Side-chain changes in a minibinder against a DUF2247 protein

The target was a DUF2247 domain-containing protein from Pseudomonadaceae, and the sequence used may represent only one domain of it.

Target sequence: MNEYFPELAKRNLVDWPTLAIGLNNGWINKDAVSEHAFKLLSAGQQDSDIAVLAGSDALSDDEVVALLATLCKKEGIDLQEKQLHALKKWRLAMLSDLQHSSFANEDKIERLQELYAEFGYPDDMAACSIYAQNDVDPVDALHKVVAALEQCFVSDTCK

The binding site was a mostly helical surface with hydrophobic, polar and acidic side chains. The binder was a 64-residue miniprotein.

Starting binder sequence: SNLTVEERSKLVAKEKGVEVSDDNLKLAVKTLGELGNKMTEEEFELVFLKLIKGFTEFDEALRQ

Modelled complex:
Amino acid sequence: MNEYFPELAKRNLVDWPTLAIGLNNGWINKDAVSEHAFKLLSAGQQDSDIAVLAGSDALSDDEVVALLATLCKKEGIDLQEKQLHALKKWRLAMLSDLQHSSFANEDKIERLQELYAEFGYPDDMAACSIYAQNDVDPVDALHKVVAALEQCFVSDTCK
Amino acid sequence: SNLTVEERSKLVAKEKGVEVSDDNLKLAVKTLGELGNKMTEEEFELVFLKLIKGFTEFDEALRQ
Repeated sequence: MNEYFPELAKRNLVDWPTLAIGLNNGWINKDAVSEHAFKLLSAGQQDSDIAVLAGSDALSDDEVVALLATLCKKEGIDLQEKQLHALKKWRLAMLSDLQHSSFANEDKIERLQELYAEFGYPDDMAACSIYAQNDVDPVDALHKVVAALEQCFVSDTCK
Repeated sequence: SNLTVEERSKLVAKEKGVEVSDDNLKLAVKTLGELGNKMTEEEFELVFLKLIKGFTEFDEALRQ
């Protein structure tokens, strides 16, 4: 299931570390990787590893991850160094998907608590907690977190 | 276009003199899919040749 991937793709936030982390966590399958690689070929990329990823139906998930690591190395990207940055992108994708969902507020709040825990209680989501010591609706706090994350990626100030 | 993605792929391989295995041809046709139908002849040729080059190099790497 690739339900969060469109939130990254529409923001131009997809890169090799983000795909590798998403695949390893089960947030995407090989089809998302194949789709991105095909777009790059159509846009003029010539790399043979990108071509192989576009045809990744013939590859195992492990082989796909290995090719993603090779592409990171070719681009001078340390995949381990980019792990937290990629997780922040995925957090934005999941929070944005929740924000746009048709769930009632109570259901959004419940799912928001699950995401808060899943990402290890990040400081910028503290107001999203149902236990926060304020009168802010957690859904309003969700909107503010999404906006801040979008802004930090737009301004290239995400750490 | 009157030609299928498979027919166009075979034509490009023949015209460019590129030897391609049946398995790699099928994989390229599947990878192009319905998007291949929307491509110009020039775009199709470029993407198809990139796919075949990549698949062939990958196959050769596995033999080593």

On the target, Phe38, Leu41, Val52 and Leu59 offered sizeable hydrophobic groups, while Ala51, Ala54, Gly55 and Ala58 had little or no side chain. The polar part of the site included Gln45 and Gln46 in a loop, along with Ser48, Asp57 and Glu63. The binder faced this surface mainly with its second, third and fourth helices.

All structures and changes in binding described here were computed by a model that scores predicted interfaces, and none was measured. Each step made one mutation in the binder and compared it with the parent sequence, meaning the best design up to that point.

The first step was Phe58Leu, in the fourth helix, where the phenylalanine had rested against target Val52 and Leu59. Predicted binding was reduced, and the parent sequence was kept. The variant could not be placed on the target with confidence, so its contacts were unknown. Leucine is hydrophobic too, but it probably covered this patch less fully than the broad aromatic ring.

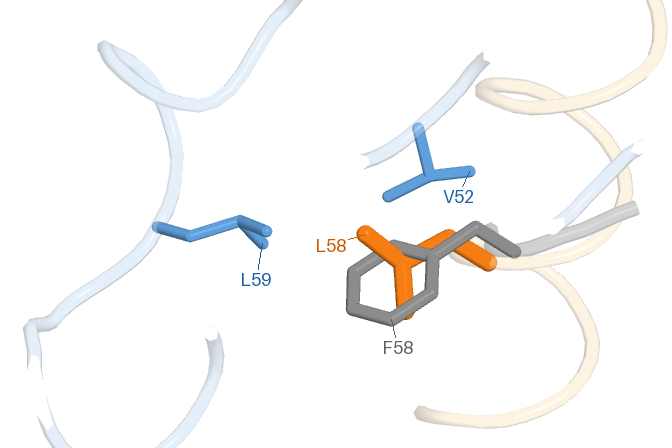
Phe58Leu is shown with target Val52 and Leu59, with the old side chain in gray, the new one in orange and target residues in blue. Each close-up shows one of several predicted models, with close polar atoms joined by dashes; the discussion ignores those that don't recur across predictions.

Leu62Arg changed a residue near the end of the same helix that had no consistent contact with the target. This variant was predicted to bind far better and became the parent sequence. Arg62 formed a salt bridge with target Glu63. Elsewhere, binder Thr31 lost its packing with target Gly55, binder Lys50 its packing with target Gln45, and binder Lys53 its hydrogen bond to target Ser48. A long, positive side chain reaching a previously unpaired carboxylate apparently outweighed those losses.

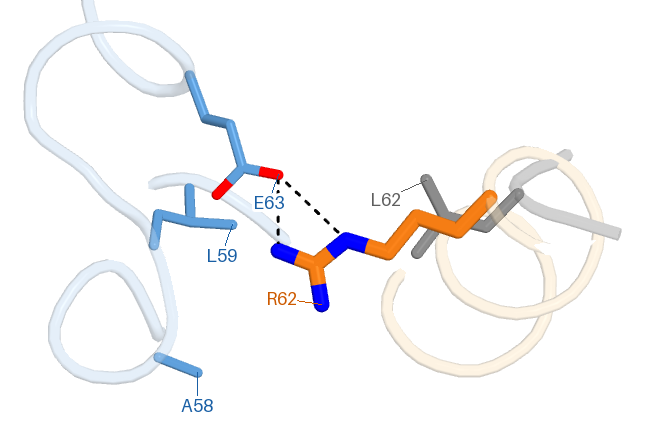
Leu62Arg is shown with target Ala58, Leu59 and Glu63.

Next came Lys30Tyr in the second helix, replacing the lysine that formed a salt bridge with target Asp57. The mutation was computed to be strongly unfavorable and was dropped. No reliable bound arrangement emerged. Tyrosine can donate a hydrogen bond but carries no positive charge, so loss of the ion pair was a likely cause.

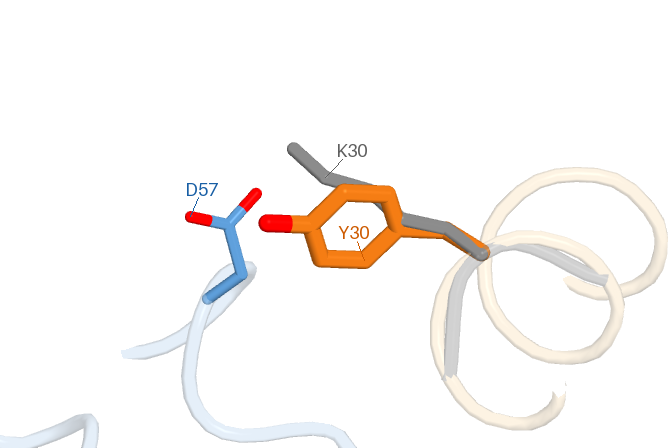
Lys30Tyr is laid onto the parent's pose beside target Asp57.

Lys30Ala put a small side chain in place of that same partner of target Asp57. Predicted binding was again greatly reduced, and Lys30 stayed. The position of this variant on the target was also uncertain. Since both a small and a large replacement fared badly, missing charge was a better shared explanation than crowding.

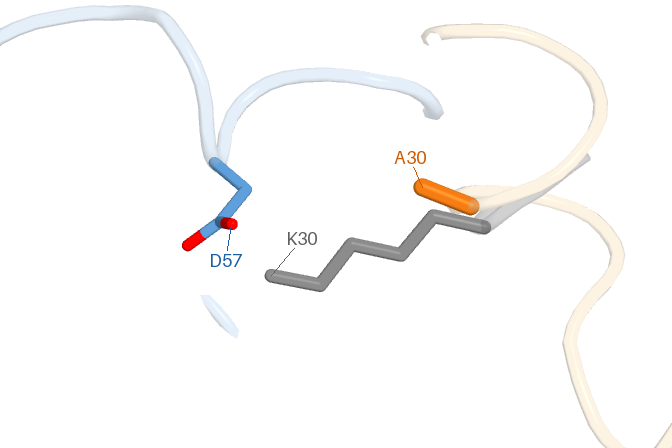
Lys30Ala is shown with target Asp57.

Leu51Arg altered a fourth-helix leucine that nestled against target Leu41 and Ala51. The variant was far inferior by the score and was set aside. The model gave no trustworthy complex, but the mutation would presumably have pushed a charge into a hydrophobic contact. Taking a charged group out of water is costly unless an opposite charge is there to meet it.

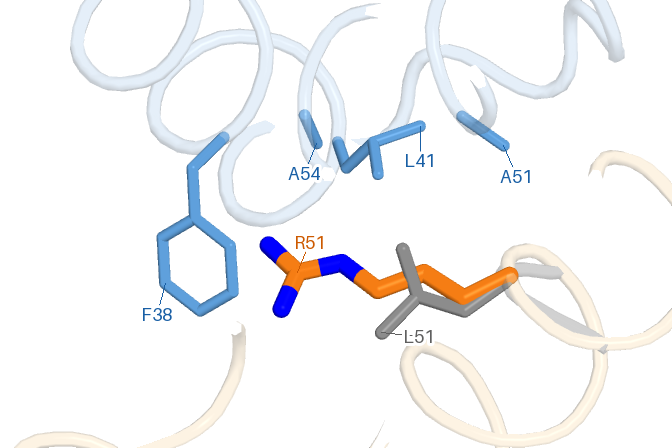
Leu51Arg is overlaid on the parent's pose with target Phe38, Leu41, Ala51 and Ala54.

Phe58Met returned to the ring that lay against target Val52 and Leu59. It was predicted to diminish binding sharply, so phenylalanine was retained. The methionine's contacts could not be assigned with confidence. A flexible hydrophobic chain may have been a poor substitute for a wide, rigid surface.

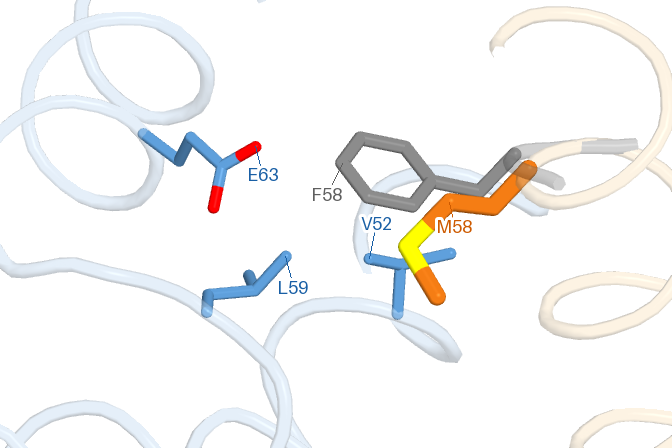
Phe58Met is shown with target Val52, Leu59 and Glu63.

In the second helix, Leu27Phe changed a leucine that in the current parent touched target Gly55 and Ala58. The variant was predicted to bind much worse and was not kept. It had no dependable docked structure. Glycine and alanine let a neighboring helix approach closely, and a phenyl ring may have been too bulky for that spacing.

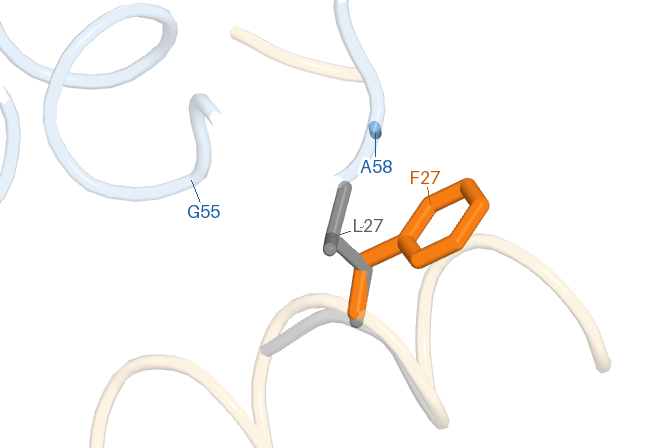
Leu27Phe is shown with target Gly55 and Ala58.

Glu57Leu replaced a fourth-helix glutamate that was hydrogen-bonded to target Ser48. Predicted binding was reduced, leaving the parent sequence as it was. The leucine only grazed Ser48. Its side chain cannot accept a hydrogen bond from the serine hydroxyl, which probably accounted for the decline.

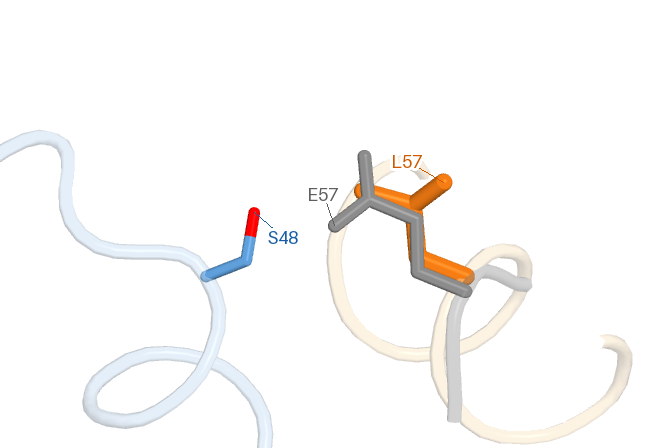
Glu57Leu is shown with target Ser48.

Leu46Gln lay earlier in the fourth helix, where the leucine made no persistent contact with the target. Predicted binding was improved, and the mutation joined Arg62 in the parent sequence. The glutamine made no persistent contact either, so the contacts did not explain the gain. A polar residue may simply have suited an exposed position better.

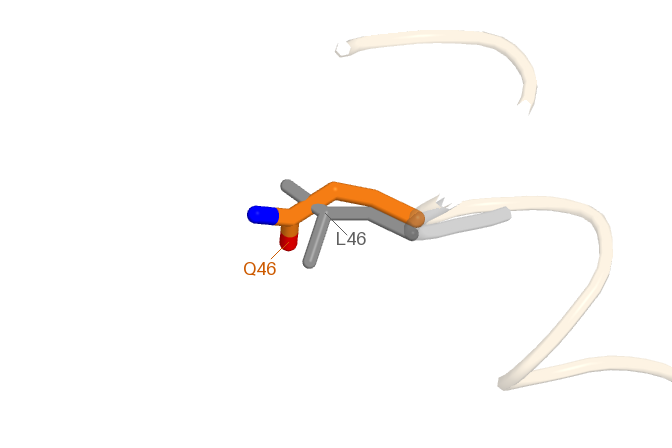
Leu46Gln is shown with no target residue near enough to be drawn.

The next step, Thr31Ile, changed a second-helix threonine that sat against target Phe38 and Ala54. It was computed to be highly unfavorable, and threonine remained. The model could not settle on a binding geometry. Isoleucine shares threonine's branched shape but is larger and lacks the hydroxyl, and either difference could have mattered. Hydrophobic neighbors do not guarantee that a more hydrophobic residue will fit.

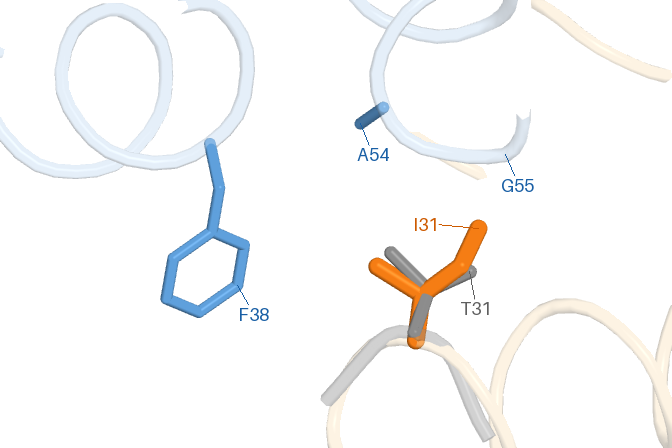
Thr31Ile is shown with target Phe38, Ala54 and Gly55.

Lys53Arg exchanged one positive residue for another in the fourth helix, where the lysine now only brushed target Ser48. Predicted binding was essentially unchanged, and the parent sequence kept its lysine. Arginine made the same marginal contact, suggesting that neither side chain contributed much to the interface.

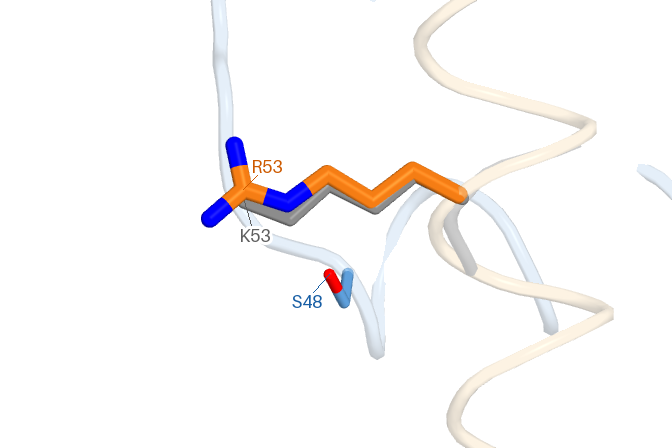
Lys53Arg is shown with target Ser48.

Gly54Ile added a side chain at the neighboring position, where glycine lay in light contact with target Ser48, Ala51 and Val52. This variant was predicted to bind far worse and was discarded. No convincing complex was obtained. The glycine probably allowed the fourth helix to lie close to the target, leaving too little room for isoleucine. A residue with faint contacts can still matter because of the space it leaves.

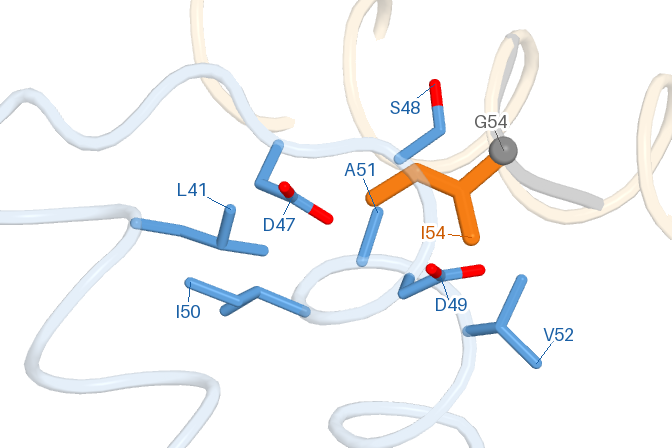
Gly54Ile is laid onto the parent's pose among target residues including Leu41, Ser48, Ala51 and Val52.

Lys30Asp reversed the charge of the binder residue paired with target Asp57. The result was far inferior by the score and was not carried forward. The new aspartate had no stable contact with the target, as might be expected of a short, negative side chain facing another carboxylate. Tyrosine, alanine and aspartate all removed the salt bridge, which pointed to that interaction as the important feature of Lys30.

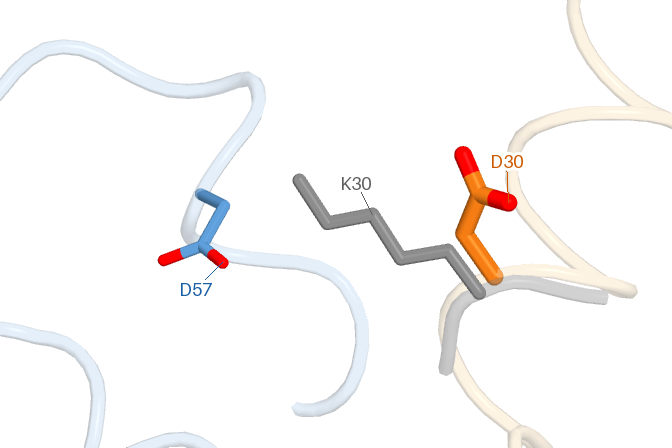
Lys30Asp is shown with target Asp57.

Phe58Gly removed the side chain that covered target Val52 and Leu59. Predicted binding was greatly reduced, and the parent sequence stood. The variant's placement was too uncertain for contacts to be read. Glycine may have loosened the helix, but loss of the ring's packing was the explanation that also fitted leucine and methionine.

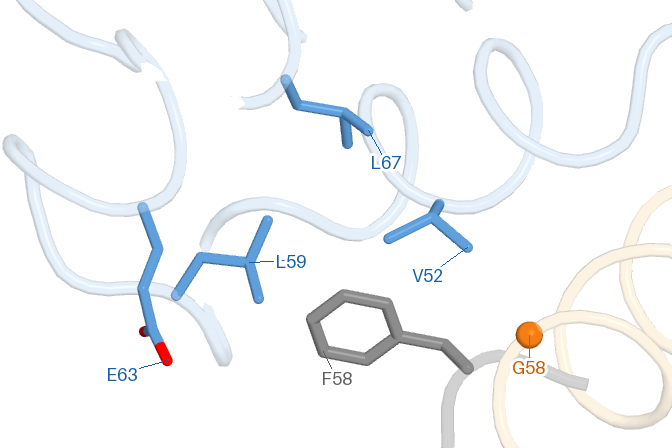
Phe58Gly is shown with target Val52, Leu59, Glu63 and Leu67.

Gly54Pro revisited the glycine lying next to target Ser48, Ala51 and Val52. The mutation was predicted to diminish binding severely, and glycine was kept. Here too the bound arrangement was unresolved. Like isoleucine, proline added bulk where there seemed to be little room, and its lack of a backbone amide hydrogen may also have disrupted the helix.

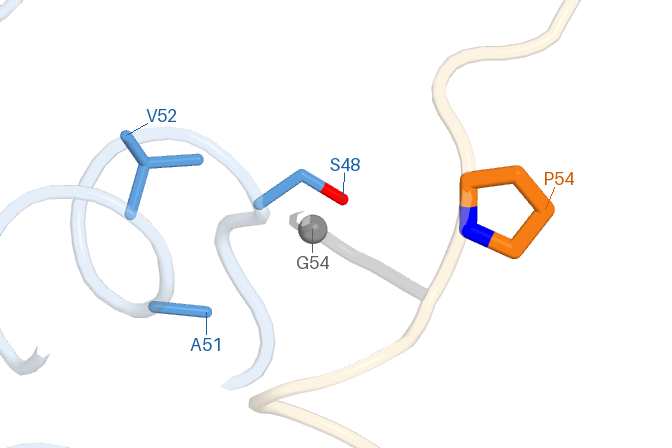
Gly54Pro is overlaid on the parent's pose with target Ser48, Ala51 and Val52.

Lys50Thr shortened a fourth-helix residue that had donated hydrogen bonds to the backbone of target Leu41 and Gln45. It was predicted to boost binding greatly and entered the parent sequence. Thr50 lay against target Gln46, and the binder's own Gln46 now both touched and hydrogen-bonded to that same target residue. Binder Val47 also shifted its packing from target Phe38 to Leu41. The shorter side chain may have let the helix fit more snugly against the target loop, bringing the glutamine introduced earlier into play. Thr50 was never tried without that glutamine, so any dependence between them remained untested.

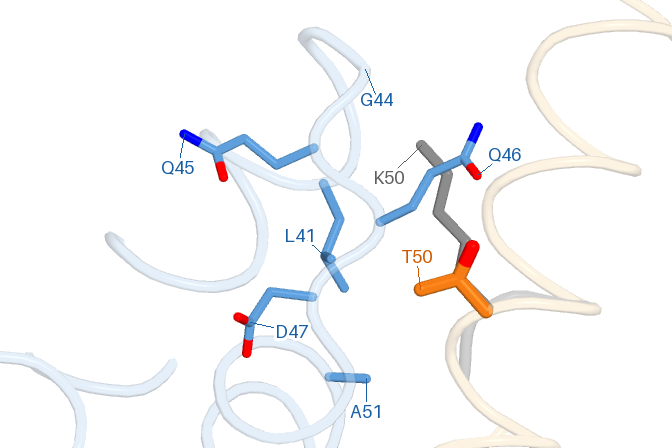
Lys50Thr is shown with target residues including Leu41, Gln45 and Gln46.

The best design overall was Leu46Gln/Lys50Thr/Leu62Arg. It was predicted to bind far better than the starting design, and its interface was modelled with confidence.

Final binder sequence: SNLTVEERSKLVAKEKGVEVSDDNLKLAVKTLGELGNKMTEEEFEQVFLTLIKGFTEFDEARRQ

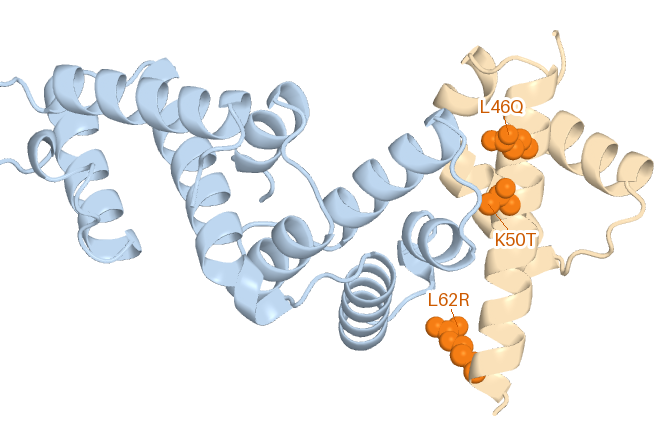
The final complex is shown with the target in pale blue, the binder in pale orange and the side chains that differ from the start as orange spheres.

Taken together, the predictions favored a closely fitted hydrophobic center. Binder Leu51 met target Leu41 and Ala51, binder Leu27 met target Gly55 and Ala58, and the aromatic ring of binder Phe58 covered target Val52 and Leu59. Threonine was preferred at binder position 31 and glycine at position 54. Binder Leu32, Leu35 and Met39 around target Phe38, Val47 on target Leu41, and Phe55 on target Val52 and Gly55 completed this surface, although none of them was varied.

Around that center, the predictions favored matched polar partners: binder Lys30 for target Asp57, binder Arg62 for target Glu63 and the backbone of target Ala58, and binder Glu57 for target Ser48. Facing target Gln46, they favored a compact threonine at binder position 50 alongside glutamine at position 46. The changes they argued against were removing the positive charge at 30, placing a charge at 51, losing the ring at 58 or the hydrogen-bond acceptor at 57, and adding bulk at 27, 31 or 54.